Tuning a minibinder against SYNPCC7002_A1983

The target is the nucleotide-binding protein SYNPCC7002_A1983 from Picosynechococcus sp.: MASTNSFDVVSDFDRQEVVNTIDQALRDINTRYDLKDTKTTIELGENTITINTASDFTLDAVQTILVTKAVKRNLSPKLFDYGEAESASGGRVRQVITLRQGISKDDAKKITKMVKTDFKKVQASIQGDAVRISSKSKDDLQAVMQAVRDLDFPMPIQFTNYR

The starting design is a 65-residue minibinder: SQEARIAADREQLAEYRRMIEEVEGRLRSGVGLTAQKFYILKEYLEFLIHMFEKSERKNAAVLAE

Backbone model:
Amino acid sequence: MASTNSFDVVSDFDRQEVVNTIDQALRDINTRYDLKDTKTTIELGENTITINTASDFTLDAVQTILVTKAVKRNLSPKLFDYGEAESASGGRVRQVITLRQGISKDDAKKITKMVKTDFKKVQASIQGDAVRISSKSKDDLQAVMQAVRDLDFPMPIQFTNYR
Amino acid sequence: SQEARIAADREQLAEYRRMIEEVEGRLRSGVGLTAQKFYILKEYLEFLIHMFEKSERKNAAVLAE
């Protein structure tokens, strides 16, 4: 008599960790010889990060520092959806990064279709901005986790709410 | 020299790719509770490769002028 097991596929992040990431990045930027005089700002909005910096070259360095600090805080690099770098006043460069959150309906359908096709004993259902996966087989659930990772989505993926 | 820079860049990219292969090996083996951390590390290495290649494209464009 096997009980049903489940987990949720989500794409989420802790906003405080993003705040902390930005703070650490700015400290590095303010101490690096090549960046300290660039007057670089990194500002957190509702679902965006806005970088203003001296040049396209320094923008690349700032992005690398930001992602490096994020990874150290267990934030996926896929969290960051980079907009086009734009010219700003004074010959500066500005870029808006959108923070990815939630699983879109189209991506959720991709997951449910894959499960239905490849995992006959596994149920998948769309639950708002998440996907619930359930089965009597724990081995099948682990295989679904790997299959979801193999789809290589552009946003971060976490598996949570184990039951 | 330019040739020395190109060789160093190729070695750095090769090192990132070797690190990705090691991470993928650990993920396939299922070792430890840190699978998510190793997946984030793989994504980070892929990001670093991307930024390195972006830098090379910018340098090539400058030299072609």

The binder's second helix lies along a helical stretch of the target, from acidic D56 and D60 past T64, V67, T68 and V71. It also reaches the target's N74 to S76 loop, P77, K78 and R149. All structures here are models, so every effect on binding is a prediction, not a measurement. Each variant is compared with the baseline, the best design so far, and mutated positions are always the binder's.

1. What happens with D to I at position 9? The predicted effect is positive, and I9 joins the baseline. Neither side chain at this first-helix position keeps steady contact with the target, and binder I40 even loses its packing against target L75. The contacts do not explain the gain, though isoleucine may suit the helix better than aspartate.

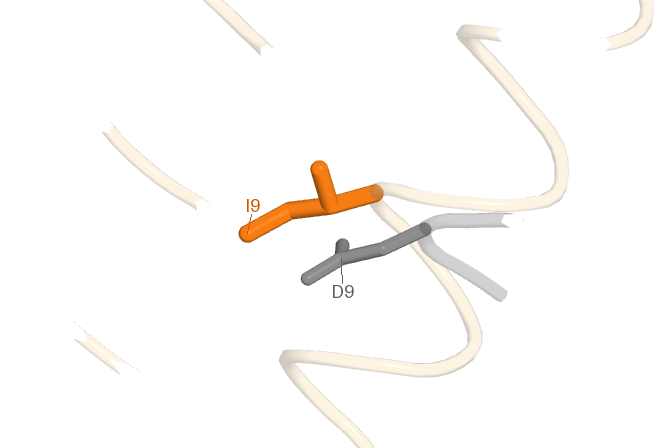
D to I at position 9, with no target residue near enough to draw; close-ups show old side chains in gray, new ones in orange and target residues in blue. Throughout, dashed lines are the polar contacts of just the one model drawn; the text goes by what most predictions agree on, which may be fewer bonds.

2. Does E to R at position 24 matter? Predicted binding is essentially unchanged, so E24 stays. The mutation reverses a charge on the first helix, but neither residue has a steady partner on the target.

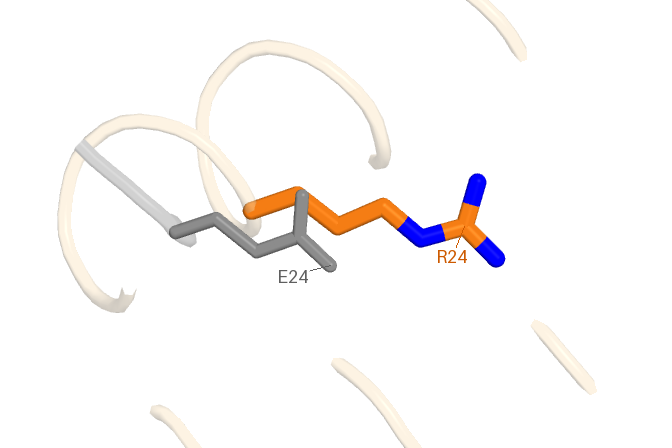
E to R at position 24, with no target residue in range.

3. How does the binder fare with L to F at position 33, K to L at position 37 and F to N at position 47? The predicted effect is strongly negative, and the variant is dropped. It has no reliable modelled placement. In the baseline, loop residue L33 rests on target Y162, K37 grazes target N74, and F47 covers target T64 and V67. Putting small, polar asparagine on that largely nonpolar patch is a plausible cause, but the mutations are not separated here.

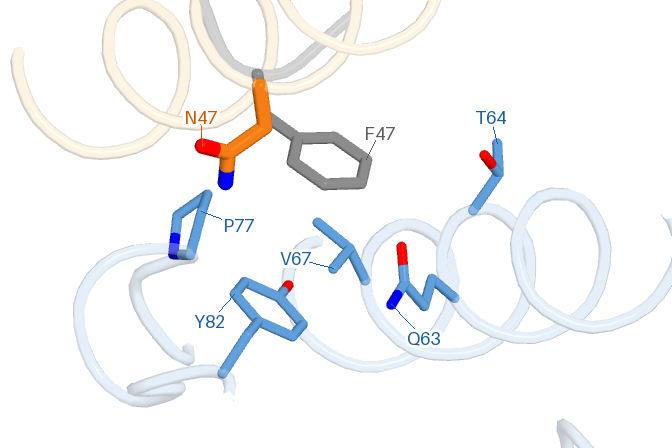
F to N at position 47 beside target Q63, T64, V67, P77 and Y82, with the variant overlaid on the earlier pose.

4. What about K to R at position 58? The modelled interaction holds steady, and the baseline keeps K58. Both positive side chains form a salt bridge from the second helix to target D60, so the swap preserves the chemistry.

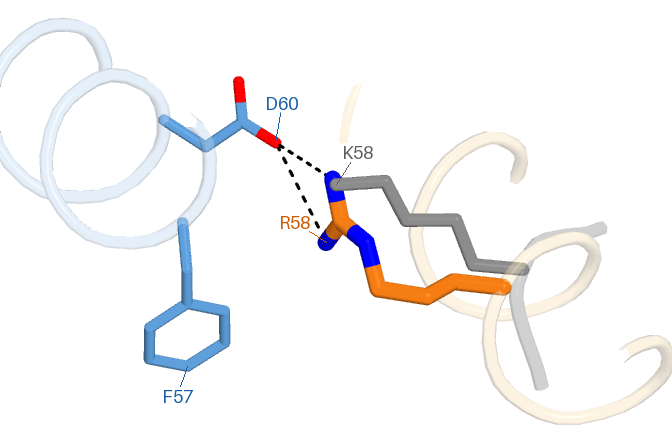
K to R at position 58, near target F57 and D60.

5. Does I to M at position 20 make a difference? Hardly any is predicted, and I20 remains. One hydrophobic side chain replaces another in the first helix, and neither steadily touches the target.

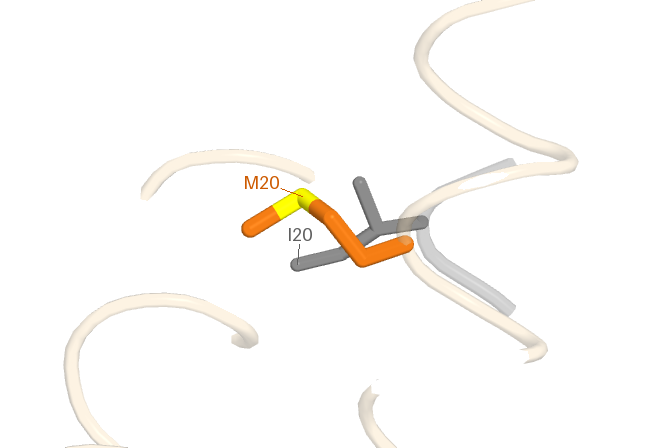
I to M at position 20, with no target residue close enough to show.

6. What follows from Y to Q at position 39, Y to L at position 44 and F to W at position 47? The net predicted effect is neutral, so none is kept. On the second helix, Q39 still leans on target R149 but lacks tyrosine's hydrogen bond to target Q146. L44 retains target V71 while giving up V67 and T68, including the hydrogen bond to T68. The larger W47 keeps target T64 and V67, adds Q63, P77 and Y82, and hydrogen-bonds to Y82. Elsewhere, binder K58 loses its salt bridge and binder E46 nears the like-charged target D152. Tryptophan's wider reach may offset these costs.

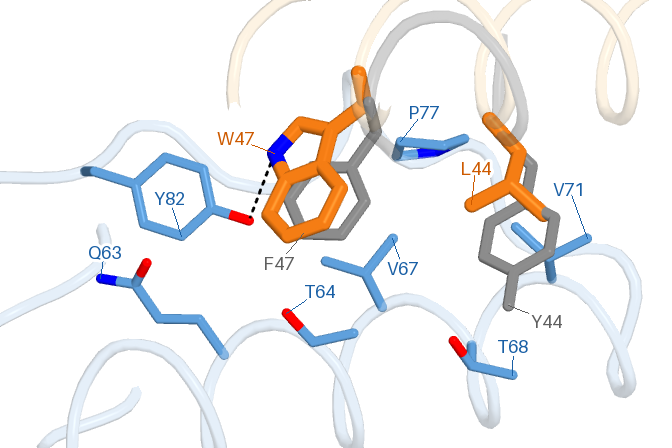
F to W at position 47 and Y to L at position 44, among target Q63, T64, V67, T68, V71, P77 and Y82.

7. And L to F at position 33, with Y to Q at position 39 and K to R at position 58? This combination is predicted to boost binding, and all three mutations enter the baseline. F33 loses leucine's contact with target Y162, Q39 keeps target R149 but not Q146, and R58 maintains the bridge to target D60. The gains lie elsewhere: binder L27 meets target R149, and binder I40 regains target L75. The binder may be seated better, but no single mutation can take the credit.

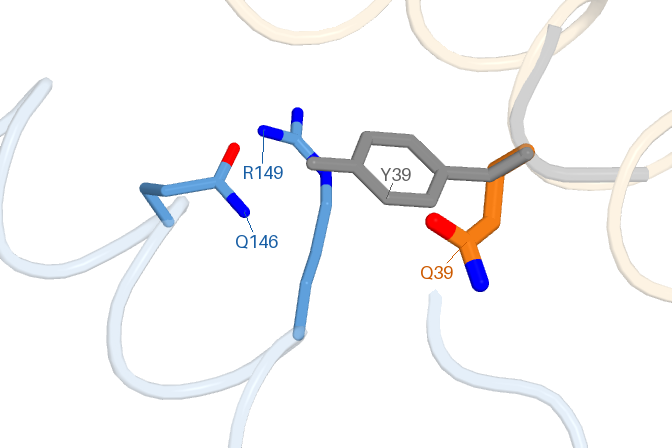
Y to Q at position 39, beside target Q146 and R149.

8. What does Q to R at position 12 do? Predicted binding stays level, and Q12 is retained. In these models, neither glutamine nor the longer, charged arginine makes steady contact with the target from the first helix.

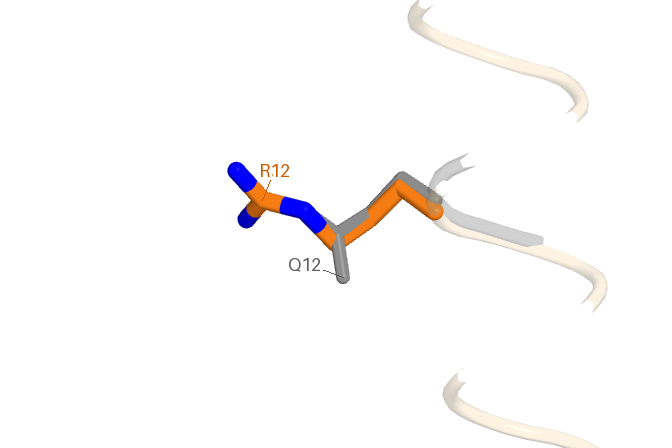
Q to R at position 12, with no target residue nearby to draw.

9. What if Q to R at position 12 comes with I to M at position 20 and L to E at position 63? The modelled interaction gets weaker, and the baseline stands. None of these positions steadily touches the target, before or after. Binder I40 loses target L75, but that also happened in the first variant without apparent harm. Since R12 and M20 were each neutral alone, suspicion falls on E63, whose charge might disturb packing near the end of the second helix. The contacts cannot confirm this.

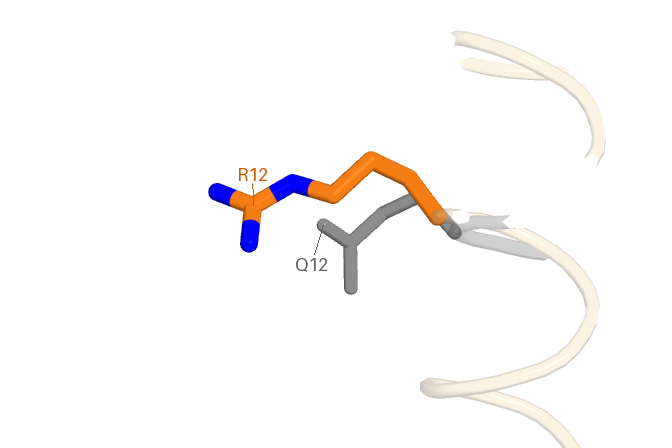
Q to R at position 12, with no target residue within drawing range.

10. Does N to L at position 59 shift anything? The predicted effect is negligible, so N59 stays. This second-helix position has no steady target contact with either residue. Binder R28 gains a salt bridge to target D150 while binder Q39 leaves target R149, perhaps an even trade.

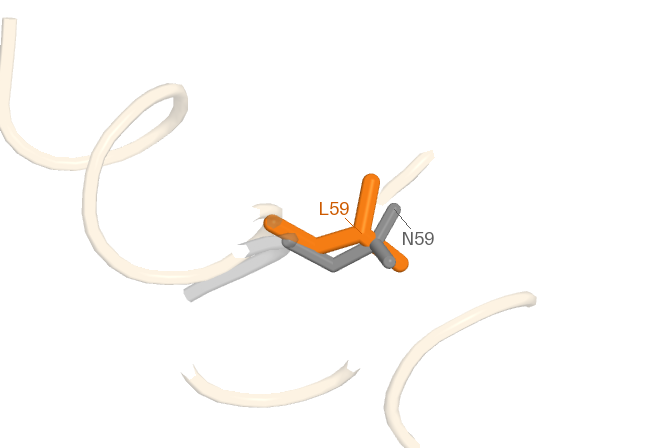
N to L at position 59, with no target residue close enough to appear.

11. How does E to R at position 24 fare on the present baseline? Predicted binding is again about the same, and the mutation is set aside. Position 24 still has no steady target partner. Binder Q36 picks up target Q158, and binder I40 lets go of target L75.

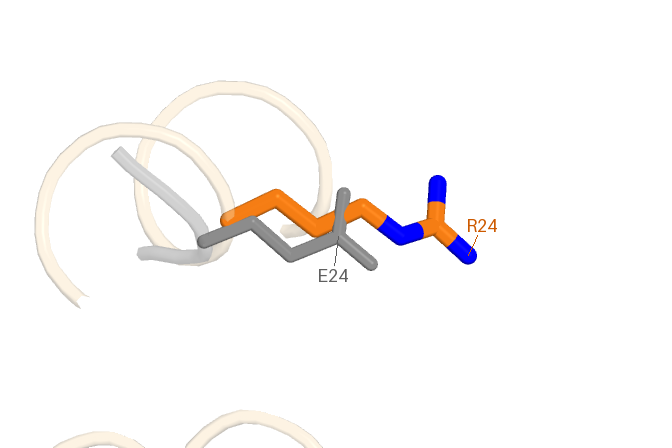
E to R at position 24, with no target residue near enough to include.

12. What comes of Q to H at position 39, Y to K at position 44 and R to H at position 58? They are predicted to diminish binding sharply and are discarded. The model cannot settle on a bound arrangement. In the baseline, Q39 lies against target R149, Y44 covers target V67, T68 and V71, and R58 pairs with target D60. Lysine would bring a charge to the valines, while mostly neutral histidine is a poor substitute in a salt bridge. Either could contribute.

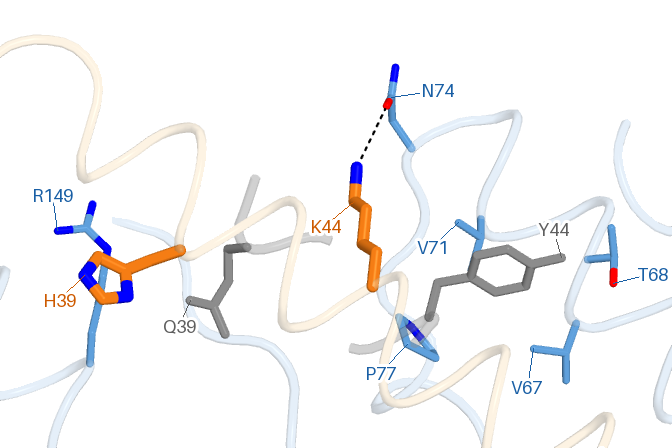
Y to K at position 44 and Q to H at position 39, near target V67, T68, V71, N74, P77 and R149.

13. What is the effect of F to M at position 47 alone? The modelled interaction gets much weaker, so F47 stays. Methionine keeps target V67 but loses T64. Farther along the helix, binder M51 and K54 both lose target D60, including K54's salt bridge. Being hydrophobic is apparently not enough here: a broad aromatic ring seems to help seat this end of the helix.

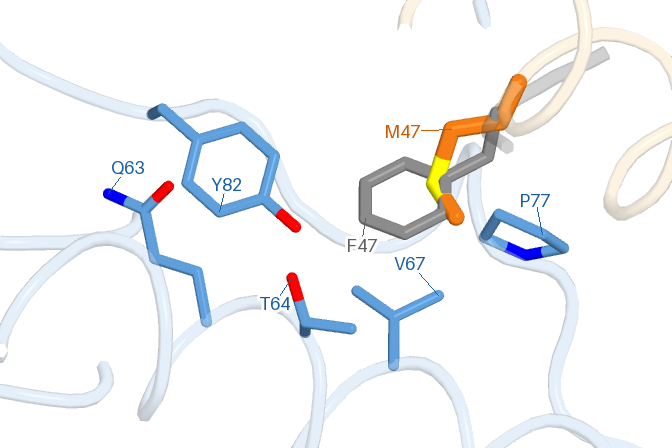
F to M at position 47, among target Q63, T64, V67, P77 and Y82.

14. What about E to H at position 43, F to M at position 47 and L to F at position 48? The predicted effect is heavily negative, and none is adopted. No trustworthy bound structure emerges. In the baseline, E43 hydrogen-bonds to target S76 and lies against P77 and K78, while L48 only brushes target T64. M47 was very costly by itself, so this variant says little about its companions.

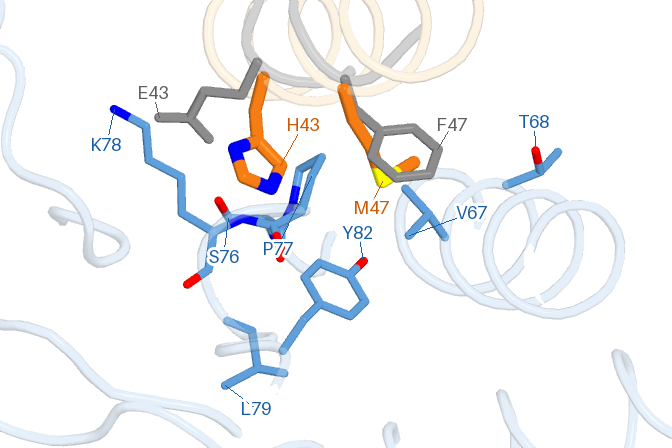
F to M at position 47 and E to H at position 43, overlaid on the earlier pose near target V67, T68, S76, P77, K78, L79 and Y82.

15. How do Q to Y at position 39, Y to M at position 44 and R to Y at position 58 perform? Predicted binding falls steeply, leaving the baseline as it is. Y39 restores the hydrogen bond to target Q146, but M44 holds only target V71, losing V67 and T68. Y58 trades the salt bridge to target D60 for packing on target F57. Binder F47 adds target Q63 and Y82, while binder L27 leaves target R149. The sixth variant had similar losses at positions 44 and 58 without a predicted penalty, perhaps because W47 compensated.

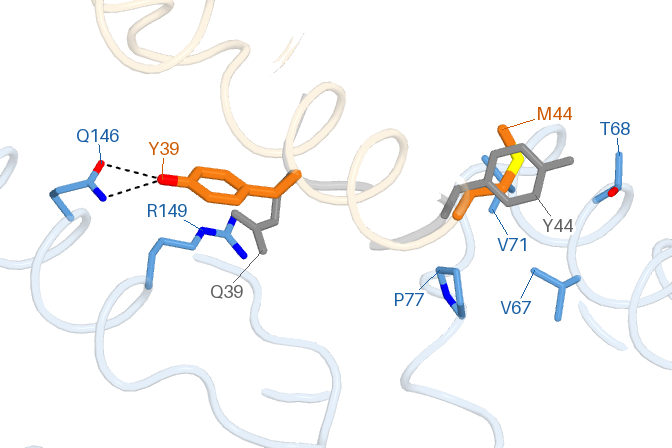
Y to M at position 44 and Q to Y at position 39, near target V67, T68, V71, P77, Q146 and R149.

16. What results from A to S at position 35, E to N at position 43 and M to F at position 51? The set is predicted to diminish binding greatly and is not kept. The binder's placement becomes uncertain. Among these second-helix residues, A35 had only skimmed target R149, E43 had engaged target S76 to K78, and M51 had rested on target D60. Shorter, uncharged N43 may fall short of its partners, or rigid F51 may crowd the interface.

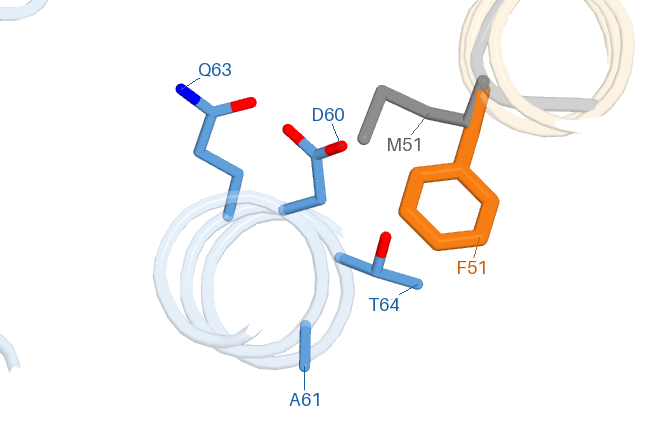
M to F at position 51 beside target D60, A61, Q63 and T64, with the variant overlaid on the earlier pose.

17. And R to F at position 28, K to Q at position 37 and E to K at position 43? The predicted effect is severely negative, so the baseline carries on. The model finds no dependable way to place this variant. R28 and K37 had only glancing contacts, with target Q146 and N74 respectively. K43 would replace the hydrogen-bonding glutamate with a positive charge beside target K78, making repulsion a likely but unproven cause.

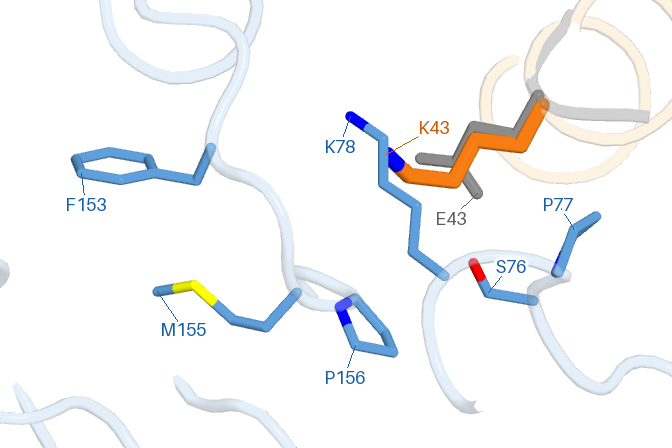
E to K at position 43, overlaid on the earlier pose near target S76, P77, K78, F153, M155 and P156.

18. What happens with Q to R at position 12, E to R at position 24 and N to L at position 59 together? The modelled interaction gets stronger, and all three are carried forward. R12 now packs against target F57 and A61 and hydrogen-bonds to the backbone of F57, despite lying near the like-charged target R32. Binder A8 and I9 also meet F57, and binder E15 forms a salt bridge with R32, while binder L27 loses target R149. R24 and L59 have no steady target contacts. Each mutation was neutral alone, so the gain appears to belong to the combination, which may help the first helix settle against the target.

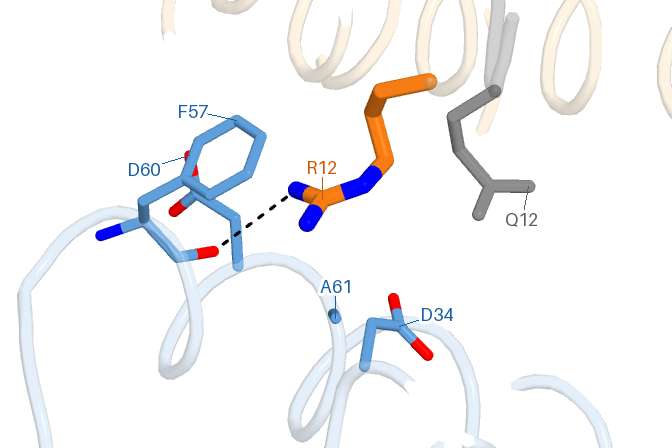
Q to R at position 12 near target D34, F57, D60 and A61, with the old binder overlaid on the new pose.

This variant is the best overall and is predicted to bind far better than the start, with a confidently modelled interface. It carries I9, R12, R24, F33, Q39, R58 and L59: SQEARIAAIRERLAEYRRMIEEVRGRLRSGVGFTAQKFQILKEYLEFLIHMFEKSERRLAAVLAE

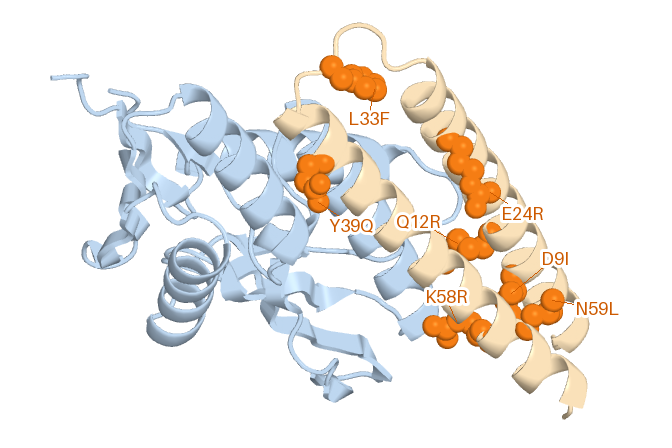
The final complex, with the target in pale blue, the binder in pale orange and side chains that differ from the start as orange spheres.

The predictions favor an aromatic ring at binder position 47, over target T64 and V67. Phenylalanine serves, and tryptophan is tolerated in one combination. Around it, they favor hydrophobic I40 against target V71 and the adjoining loop, and Y44 across target V67 to V71 with a hydrogen bond to T68. Acidic E43 suits target S76 and K78, while M51 and positive side chains at positions 54 and 58 suit target D60. In the final model the first helix contributes too: A8, I9 and R12 gather at target F57, E15 pairs with target R32, and Y16 and M19 rest on target T64.

The clearest thing to avoid is methionine at binder position 47. The predictions also disfavor variants with asparagine there, lysine or methionine at 44, histidine or tyrosine at 58, glutamate at 63, or a replacement for E43, although each of those comes with other mutations that may share the blame.